The target was the transposon-encoded protein TnpV from Thomasclavelia cocleata.

Target sequence: MINKDNTNNKIQFEKIGDIYYPVFNDMQPSLGFYAKKRKEYLKKYYPHQYVQLLKDKQYKKRLFILNCYCEQLYQKRKEKILKRYTTISKTQLKNISTEIQMNTLNEYVYQTKEVIFDGKDFKISE

Starting minibinder sequence: GIEEFYELREETKQEKKDTLEWFDSQLAKLAAKGEAAKEEYEALASMRAASEKDYDQDIESIKNFIEELEAAMQ

The two are predicted to dock like this:
Amino acid sequence: MINKDNTNNKIQFEKIGDIYYPVFNDMQPSLGFYAKKRKEYLKKYYPHQYVQLLKDKQYKKRLFILNCYCEQLYQKRKEKILKRYTTISKTQLKNISTEIQMNTLNEYVYQTKEVIFDGKDFKISE
Amino acid sequence: GIEEFYELREETKQEKKDTLEWFDSQLAKLAAKGEAAKEEYEALASMRAASEKDYDQDIESIKNFIEELEAAMQ
Repeated sequence: MINKDNTNNKIQFEKIGDIYYPVFNDMQPSLGFYAKKRKEYLKKYYPHQYVQLLKDKQYKKRLFILNCYCEQLYQKRKEKILKRYTTISKTQLKNISTEIQMNTLNEYVYQTKEVIFDGKDFKISE
Repeated sequence: GIEEFYELREETKQEKKDTLEWFDSQLAKLAAKGEAAKEEYEALASMRAASEKDYDQDIESIKNFIEELEAAMQ
């Protein structure tokens, strides 16, 4: 039974590796942008692998964790680059953001192997 | 076996139903708040539409996989 008063009042975090992530629950309304792109990629290019992953009850949680990692990495990279600018145009900001997003997608999302949390660390599956 | 995938299909359909009912419950709460929550309402409705599409694609993926397994058993 889910206590609705607690789901929206305070975000809980857990540590996975060196990174703090928001706690996953089954009632999350969206897994996030990177999780969506990962699912789209697998459905398009590796549909049999994708169906096998759907059998794993932990897959939804792994997608959520991957998404949160990618979002944090995107923001960290964006902050690092933007510190080098005194002023930035909207066009420059958009171009930088798009490049960082695409790099993050290529590194962690558009991959044939899964990035798996094994209880302690993230590992790329064999 | 193939039975696991029949179960997965039905579980996915049930998850779709439960998820969309959750969205509809939240949308009803936001609608009750009127204009003050209009942006939140529209954002959540968009998420509901995306979730529904995603579930329908998952169900289709499982269906196609099952059909391939059934054909291989013939």

Every structure and every effect on binding described here was predicted by computer, not measured.

## Variant 1: K29T, D58E, S61W

The first variant combined K29T, D58E and S61W, and the predicted call was reduced binding. Binder position 29 made no steady contact either way. E58 kept the aspartate's salt bridges to target K39 and K43 and its contacts with target Y50 and L54. Where S61 had only grazed the surface, tryptophan lay against target K43, P47, Y50 and V51.

However, the pose shifted. The binder gained contacts with target F24 and K36, while its F5, L8 and W22 lost touch with target Q52, K55 and P29, respectively. Making room for the bulky ring may have cost more than it returned. The starting design remained the parent, the best design so far and the base for further swaps.

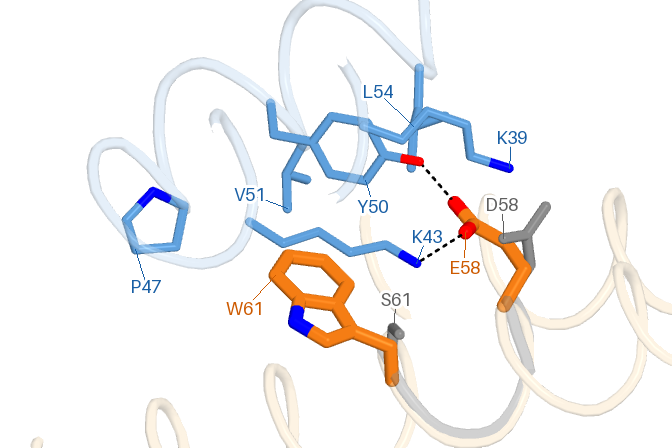
D58E and S61W near target K39, K43, P47, Y50, V51 and L54, with the old binder laid onto the new pose, old side chains in gray, new ones in orange and target residues in blue. The close-ups each come from a single predicted structure, whose polar contacts are dashed; the text counts only contacts that most of the models share.

## Variant 2: F5H, L8H, F65V

Together, F5H, L8H and F65V were predicted to impair binding severely. In the parent, F5 rested on target V51, Q52 and K55, L8 on target L54 and K55, and F65 on target H48 and V51. The variant could not be placed reliably on the target. Histidine is more polar and valine smaller than the residues replaced, so the swaps plausibly stripped hydrophobic cover from this target helix. The parent stayed.

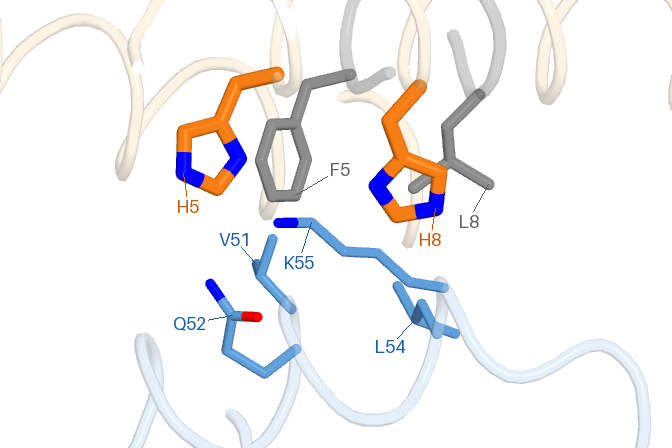
L8H and F5H beside target V51, Q52, L54 and K55.

## Variant 3: F5Q, S25E, I62W

My read on F5Q, S25E and I62W was a loss in predicted affinity. The binder settled into a different pose. Q5 hydrogen-bonded to target Q28 instead of covering target V51, Q52 and K55, and position 62 left target L54 for the loop residues Q28, P29 and S30. Binder position 25 stayed out of the interface. The new contacts apparently did not make up for the old packing, and the swaps were dropped.

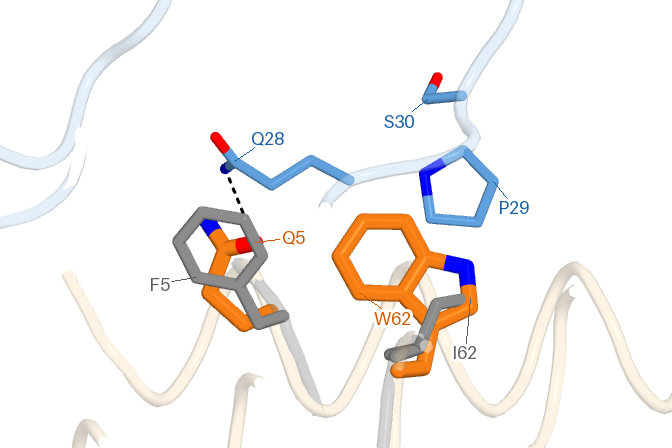
I62W and F5Q near target Q28, P29 and S30, with the old binder laid onto the new pose.

## Variant 4: K29R, F65T

Next came K29R and F65T, which were predicted to hurt binding. Neither lysine nor arginine at binder position 29 held a steady contact, making F65T the likelier cause. Phenylalanine had spanned target H48 and V51, whereas the short threonine reached only V51. The parent was kept.

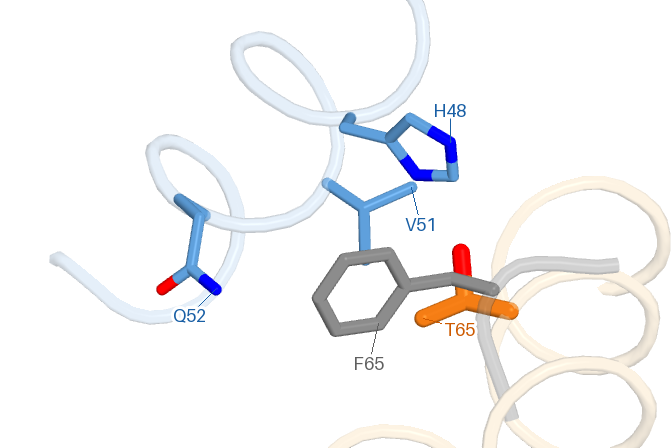
F65T beside target H48, V51 and Q52.

## Variant 5: F5D, L8Y, F65T

The thing to know about F5D, L8Y and F65T was that they greatly weakened the modelled interaction. No dependable pose emerged. F65T had done less harm in variant 4, which pointed to added damage from the other swaps. Aspartate put a charge where a ring had covered target V51, and tyrosine may have fitted poorly in leucine's place against target L54 and K55. None was retained.

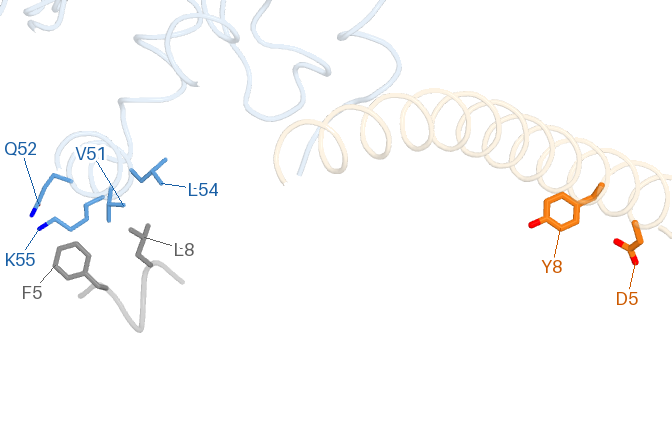
F5D and L8Y laid onto the parent's pose, near target V51, Q52, L54 and K55.

## Variant 6: L44F, D54Q

For L44F with D54Q, the predicted call was sharply reduced binding. The binding pose became uncertain. Binder L44 had made no steady contact, but D54 had formed salt bridges with target K39 and K43. Neutral glutamine cannot pair charges with lysines, a plausible explanation, although the larger F44 could also have interfered. The parent stood.

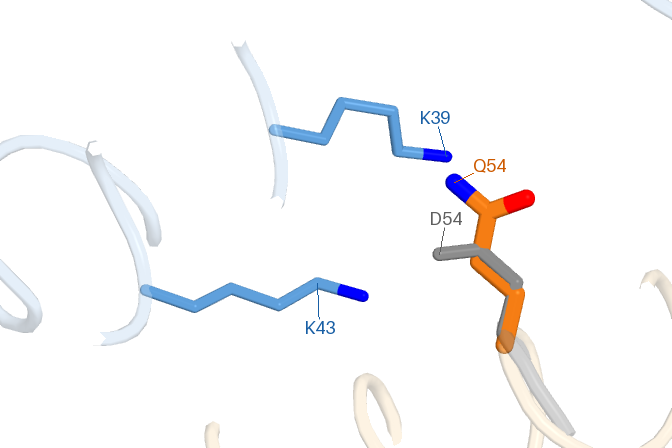
D54Q laid onto the parent's pose, near target K39 and K43.

## Variant 7: F23L, Q57E

F23L and Q57E were predicted to improve binding. Leucine still lay against target P29, as phenylalanine had, though binder W22 lost its contact there. At binder position 57, a hydrogen bond to target K43 became a salt bridge. Glutamate offers glutamine's reach plus a negative charge, which likely suited this lysine-rich patch, although the swap was not tested alone. Both swaps entered the new parent.

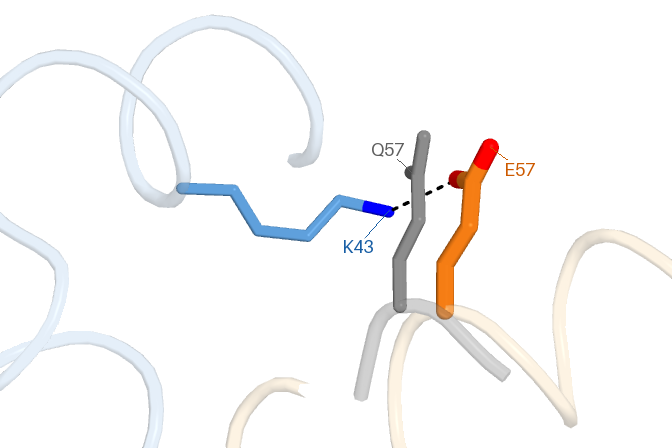
Q57E beside target K43.

## Variant 8: T19S, E57D, F65M

I read T19S, E57D and F65M as a large loss in predicted affinity. The variant had no trustworthy pose. T19 had only brushed target M27, so the other swaps seemed more suspect. Aspartate kept the charge of E57 but may have been too short for target K43, and flexible methionine lacked the flat ring that had covered target H48 and V51. The parent was unchanged.

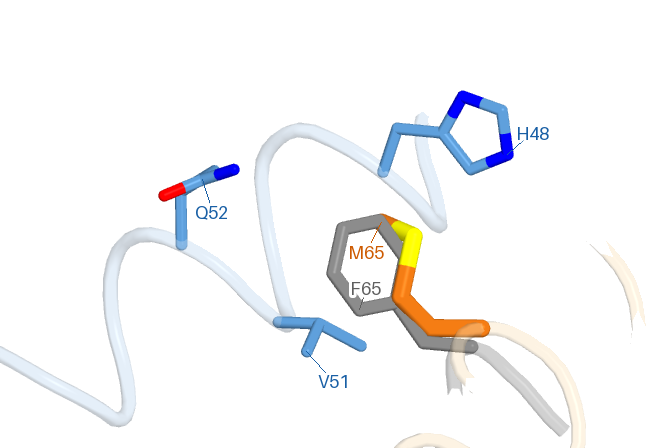
F65M beside target H48, V51 and Q52.

## Variant 9: F5K, D18A, A43Y

Consider F5K, D18A and A43Y, which were predicted to hurt binding badly. No clear docking arrangement was found. In the parent, D18 had scarcely reached target M27, and binder A43 had no steady partner. F5K was the natural suspect, since it removed the ring from target V51 and Q52 and brought a positive charge toward target K55. These swaps were discarded.

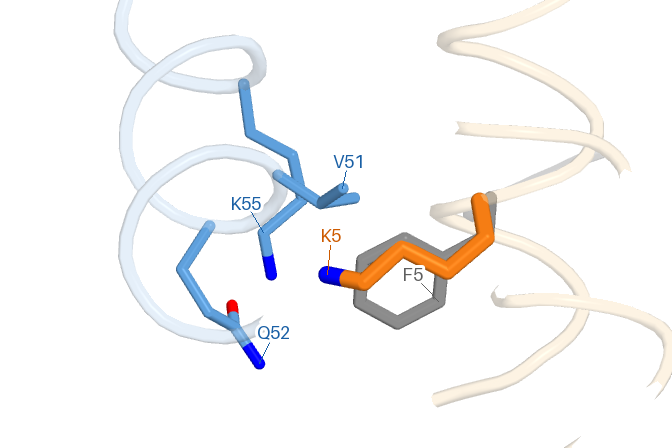
F5K laid onto the parent's pose, near target V51, Q52 and K55.

## Variant 10: L44F, S61P, I62A

The main point about L44F, S61P and I62A was that they weakened the computed interaction drastically. The pose was again unresolved. Proline lacks the backbone NH that a helix needs, so it may have distorted the binder's second helix where S61 had skimmed target K43, Y50 and V51. Alanine also lacked the bulk that I62 had set against target L54. The role of L44F remained unclear, and the parent stayed.

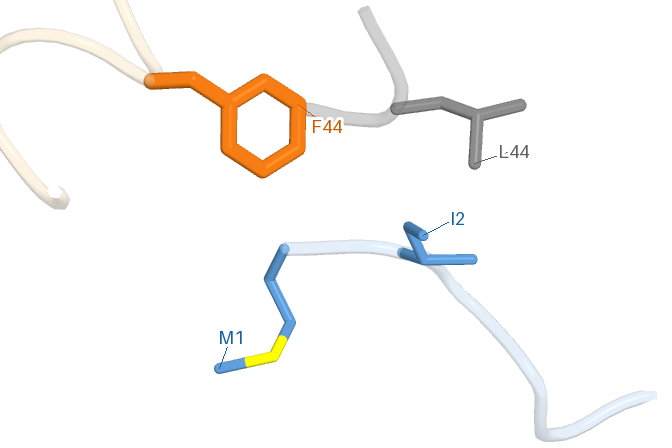
L44F laid onto the parent's pose, with target M1 and I2.

## Variant 11: T19I, L23V, E68L

With T19I, L23V and E68L, the predicted call was essentially unchanged binding. I19 turned a glancing contact with target M27 into packing on M27 and P29, and V23 still met target P29. L68 leaned on target H48, giving up the glutamate's hydrogen bond to it. Binder S51 also gained a hydrogen bond to the backbone of target P29. Gains and losses may have cancelled, and the parent was retained.

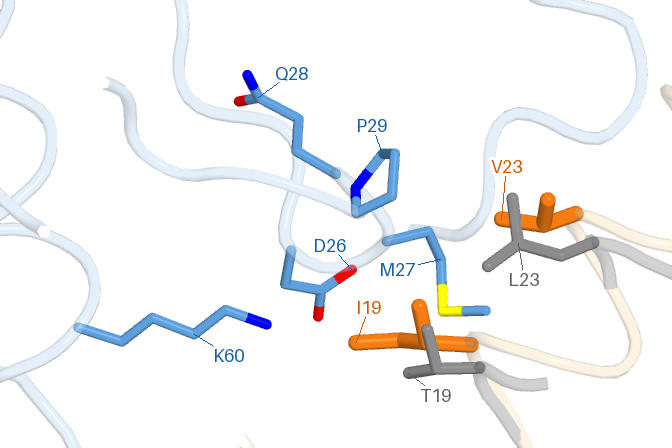
T19I and L23V near target D26, M27, Q28, P29 and K60.

## Variant 12: T19F, M47I, D58L

T19F, M47I and D58L were predicted to impair binding heavily. The variant found no convincing pose. D58 had hydrogen-bonded to target Y50 while resting against Y50 and L54. Leucine could supply neither that bond nor a charge to complement the nearby target lysines. Changes by the target loop, where binder T19 had grazed M27 and binder M47 had met P29, may have added to the loss. Nothing was carried forward.

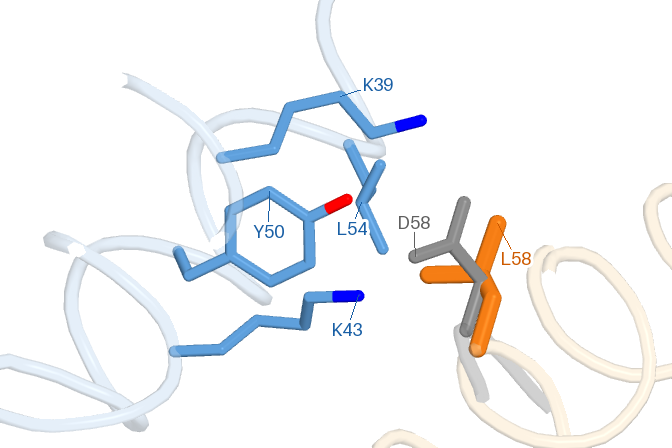
D58L laid onto the parent's pose, near target K39, K43, Y50 and L54.

## Variant 13: E11P, D58I, F65Y

My read on E11P, D58I and F65Y was a steep drop in computed affinity. No pose could be assigned with confidence. Proline removed the side chain that had paired with target K57 and risked kinking the binder's first helix. Isoleucine at 58 could not hydrogen-bond to target Y50. Tyrosine preserved the ring that had covered target H48 and V51, but its effect could not be separated from the others. The parent held.

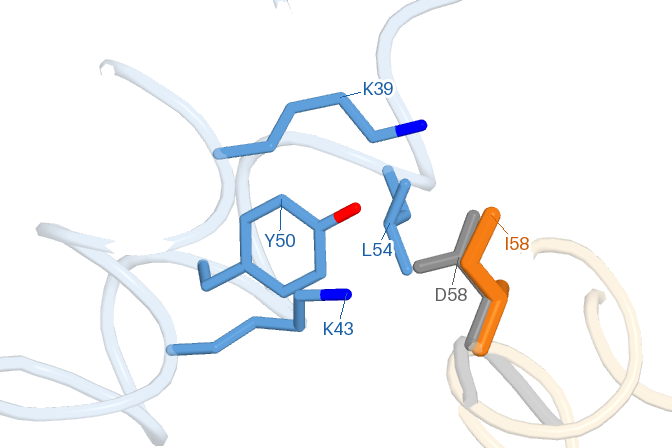
D58I laid onto the parent's pose, near target K39, K43, Y50 and L54.

## Variant 14: T19H, M47E, F65Y

Now take T19H, M47E and F65Y, which were predicted to help binding. Where threonine had hardly reached target M27, H19 hydrogen-bonded to the backbone of target Q28. E47 kept methionine's contact with target P29, added packing and a hydrogen bond at target S30, and formed a salt bridge with target K36. Y65 still covered target H48 and V51 and now hydrogen-bonded to target Q52. Binder W22 and L44 also settled against the target loop.

Each swap added a polar partner without sacrificing packing, so credit could not go to any one. The result also suggested that F65Y had not been the main problem in variant 13. This variant became the parent.

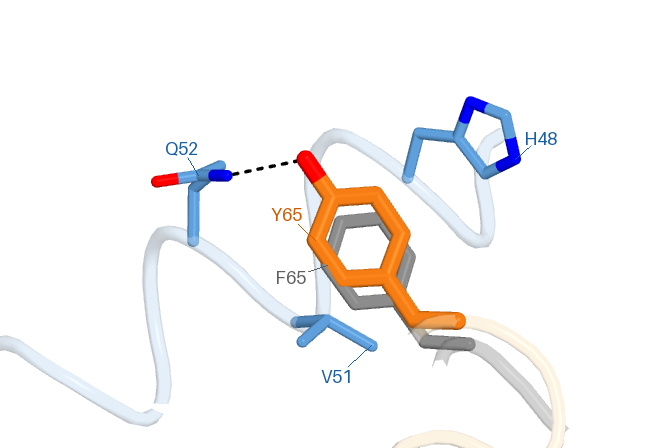
F65Y beside target H48, V51 and Q52.

## Variant 15: F5Y, L23F, S61T

The thing to know about F5Y, L23F and S61T was that they strengthened the modelled interaction. Y5 kept the ring on target V51, Q52 and K55 and added hydrogen bonds to Q52 and K55. Restoring F23 firmed up a contact with target P29 that had grown faint. T61 nestled against target P47, whereas serine had only skimmed target K43 and V51.

Elsewhere, binder H19 met target M27 and binder Y55 hydrogen-bonded to target K60, while binder E47 let go of target S30. Modest additions that preserved existing packing seemed to suit this surface, and all three swaps passed into the parent.

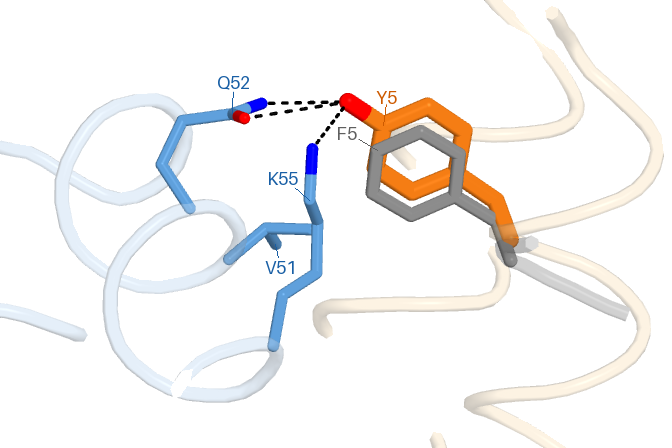
F5Y beside target V51, Q52 and K55.

## Variant 16: L8Q, E15D, F23V

For L8Q, E15D and F23V, the predicted call was greatly reduced binding. The variant lacked a reliable pose. E15 had been only marginally in touch with target K60. F23V shrank the side chain against target P29, but valine had been tolerated there in variant 11. That made L8Q the likeliest cause, as it put a polar amide against target L54 and the hydrocarbon stem of K55. The parent was kept.

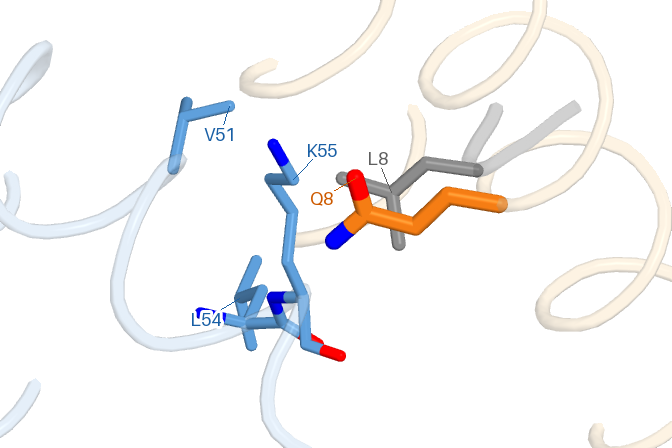
L8Q beside target V51, L54 and K55.

## What the target wants

Variant 15 was the best design overall, with a confidently modelled interface and far better predicted binding than the start. It carried F5Y, T19H, M47E, Q57E, S61T and F65Y, with position 23 back at phenylalanine.

Final sequence: GIEEYYELREETKQEKKDHLEWFDSQLAKLAAKGEAAKEEYEALASERAASEKDYDEDIETIKNYIEELEAAMQ

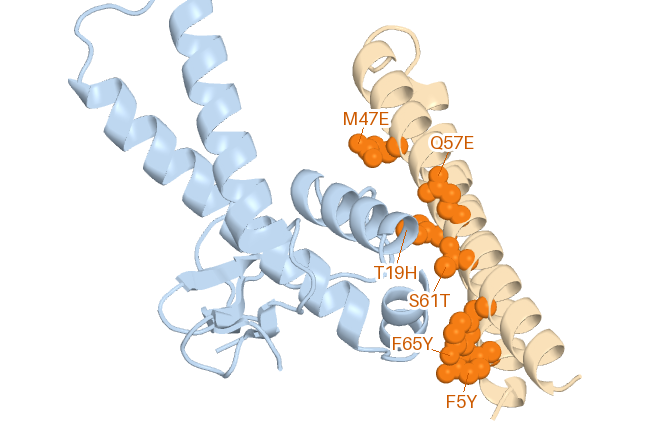
The whole final complex, with the target in pale blue, the binder in pale orange and side chains that differ from the start as orange spheres.

The predictions favored a hydrophobic core on the target helix running from H48 to K55. Binder positions 5 and 65 did best with aromatic rings, especially tyrosines that also hydrogen-bonded to target Q52. Aliphatic L8 and I62 covered target L54, and a small threonine at 61 fitted against target P47.

Around that core, the predictions favored acids facing the target's lysines: binder D54, E57 and D58 at K39 and K43, E47 at K36, E4 at K55 and E11 at K57. Binder D58 also hydrogen-bonded to target Y50. The target loop from M27 to P29 suited hydrophobic contact from binder W22, F23 and L44, plus a backbone hydrogen bond from binder H19.

Because swaps always came in groups, the warnings are inferences. The predictions argued against giving up the six-membered rings at binder positions 5 and 65, replacing L8 or I62, removing the charge at 54 or 58, putting tryptophan at 61, and placing proline within either helix.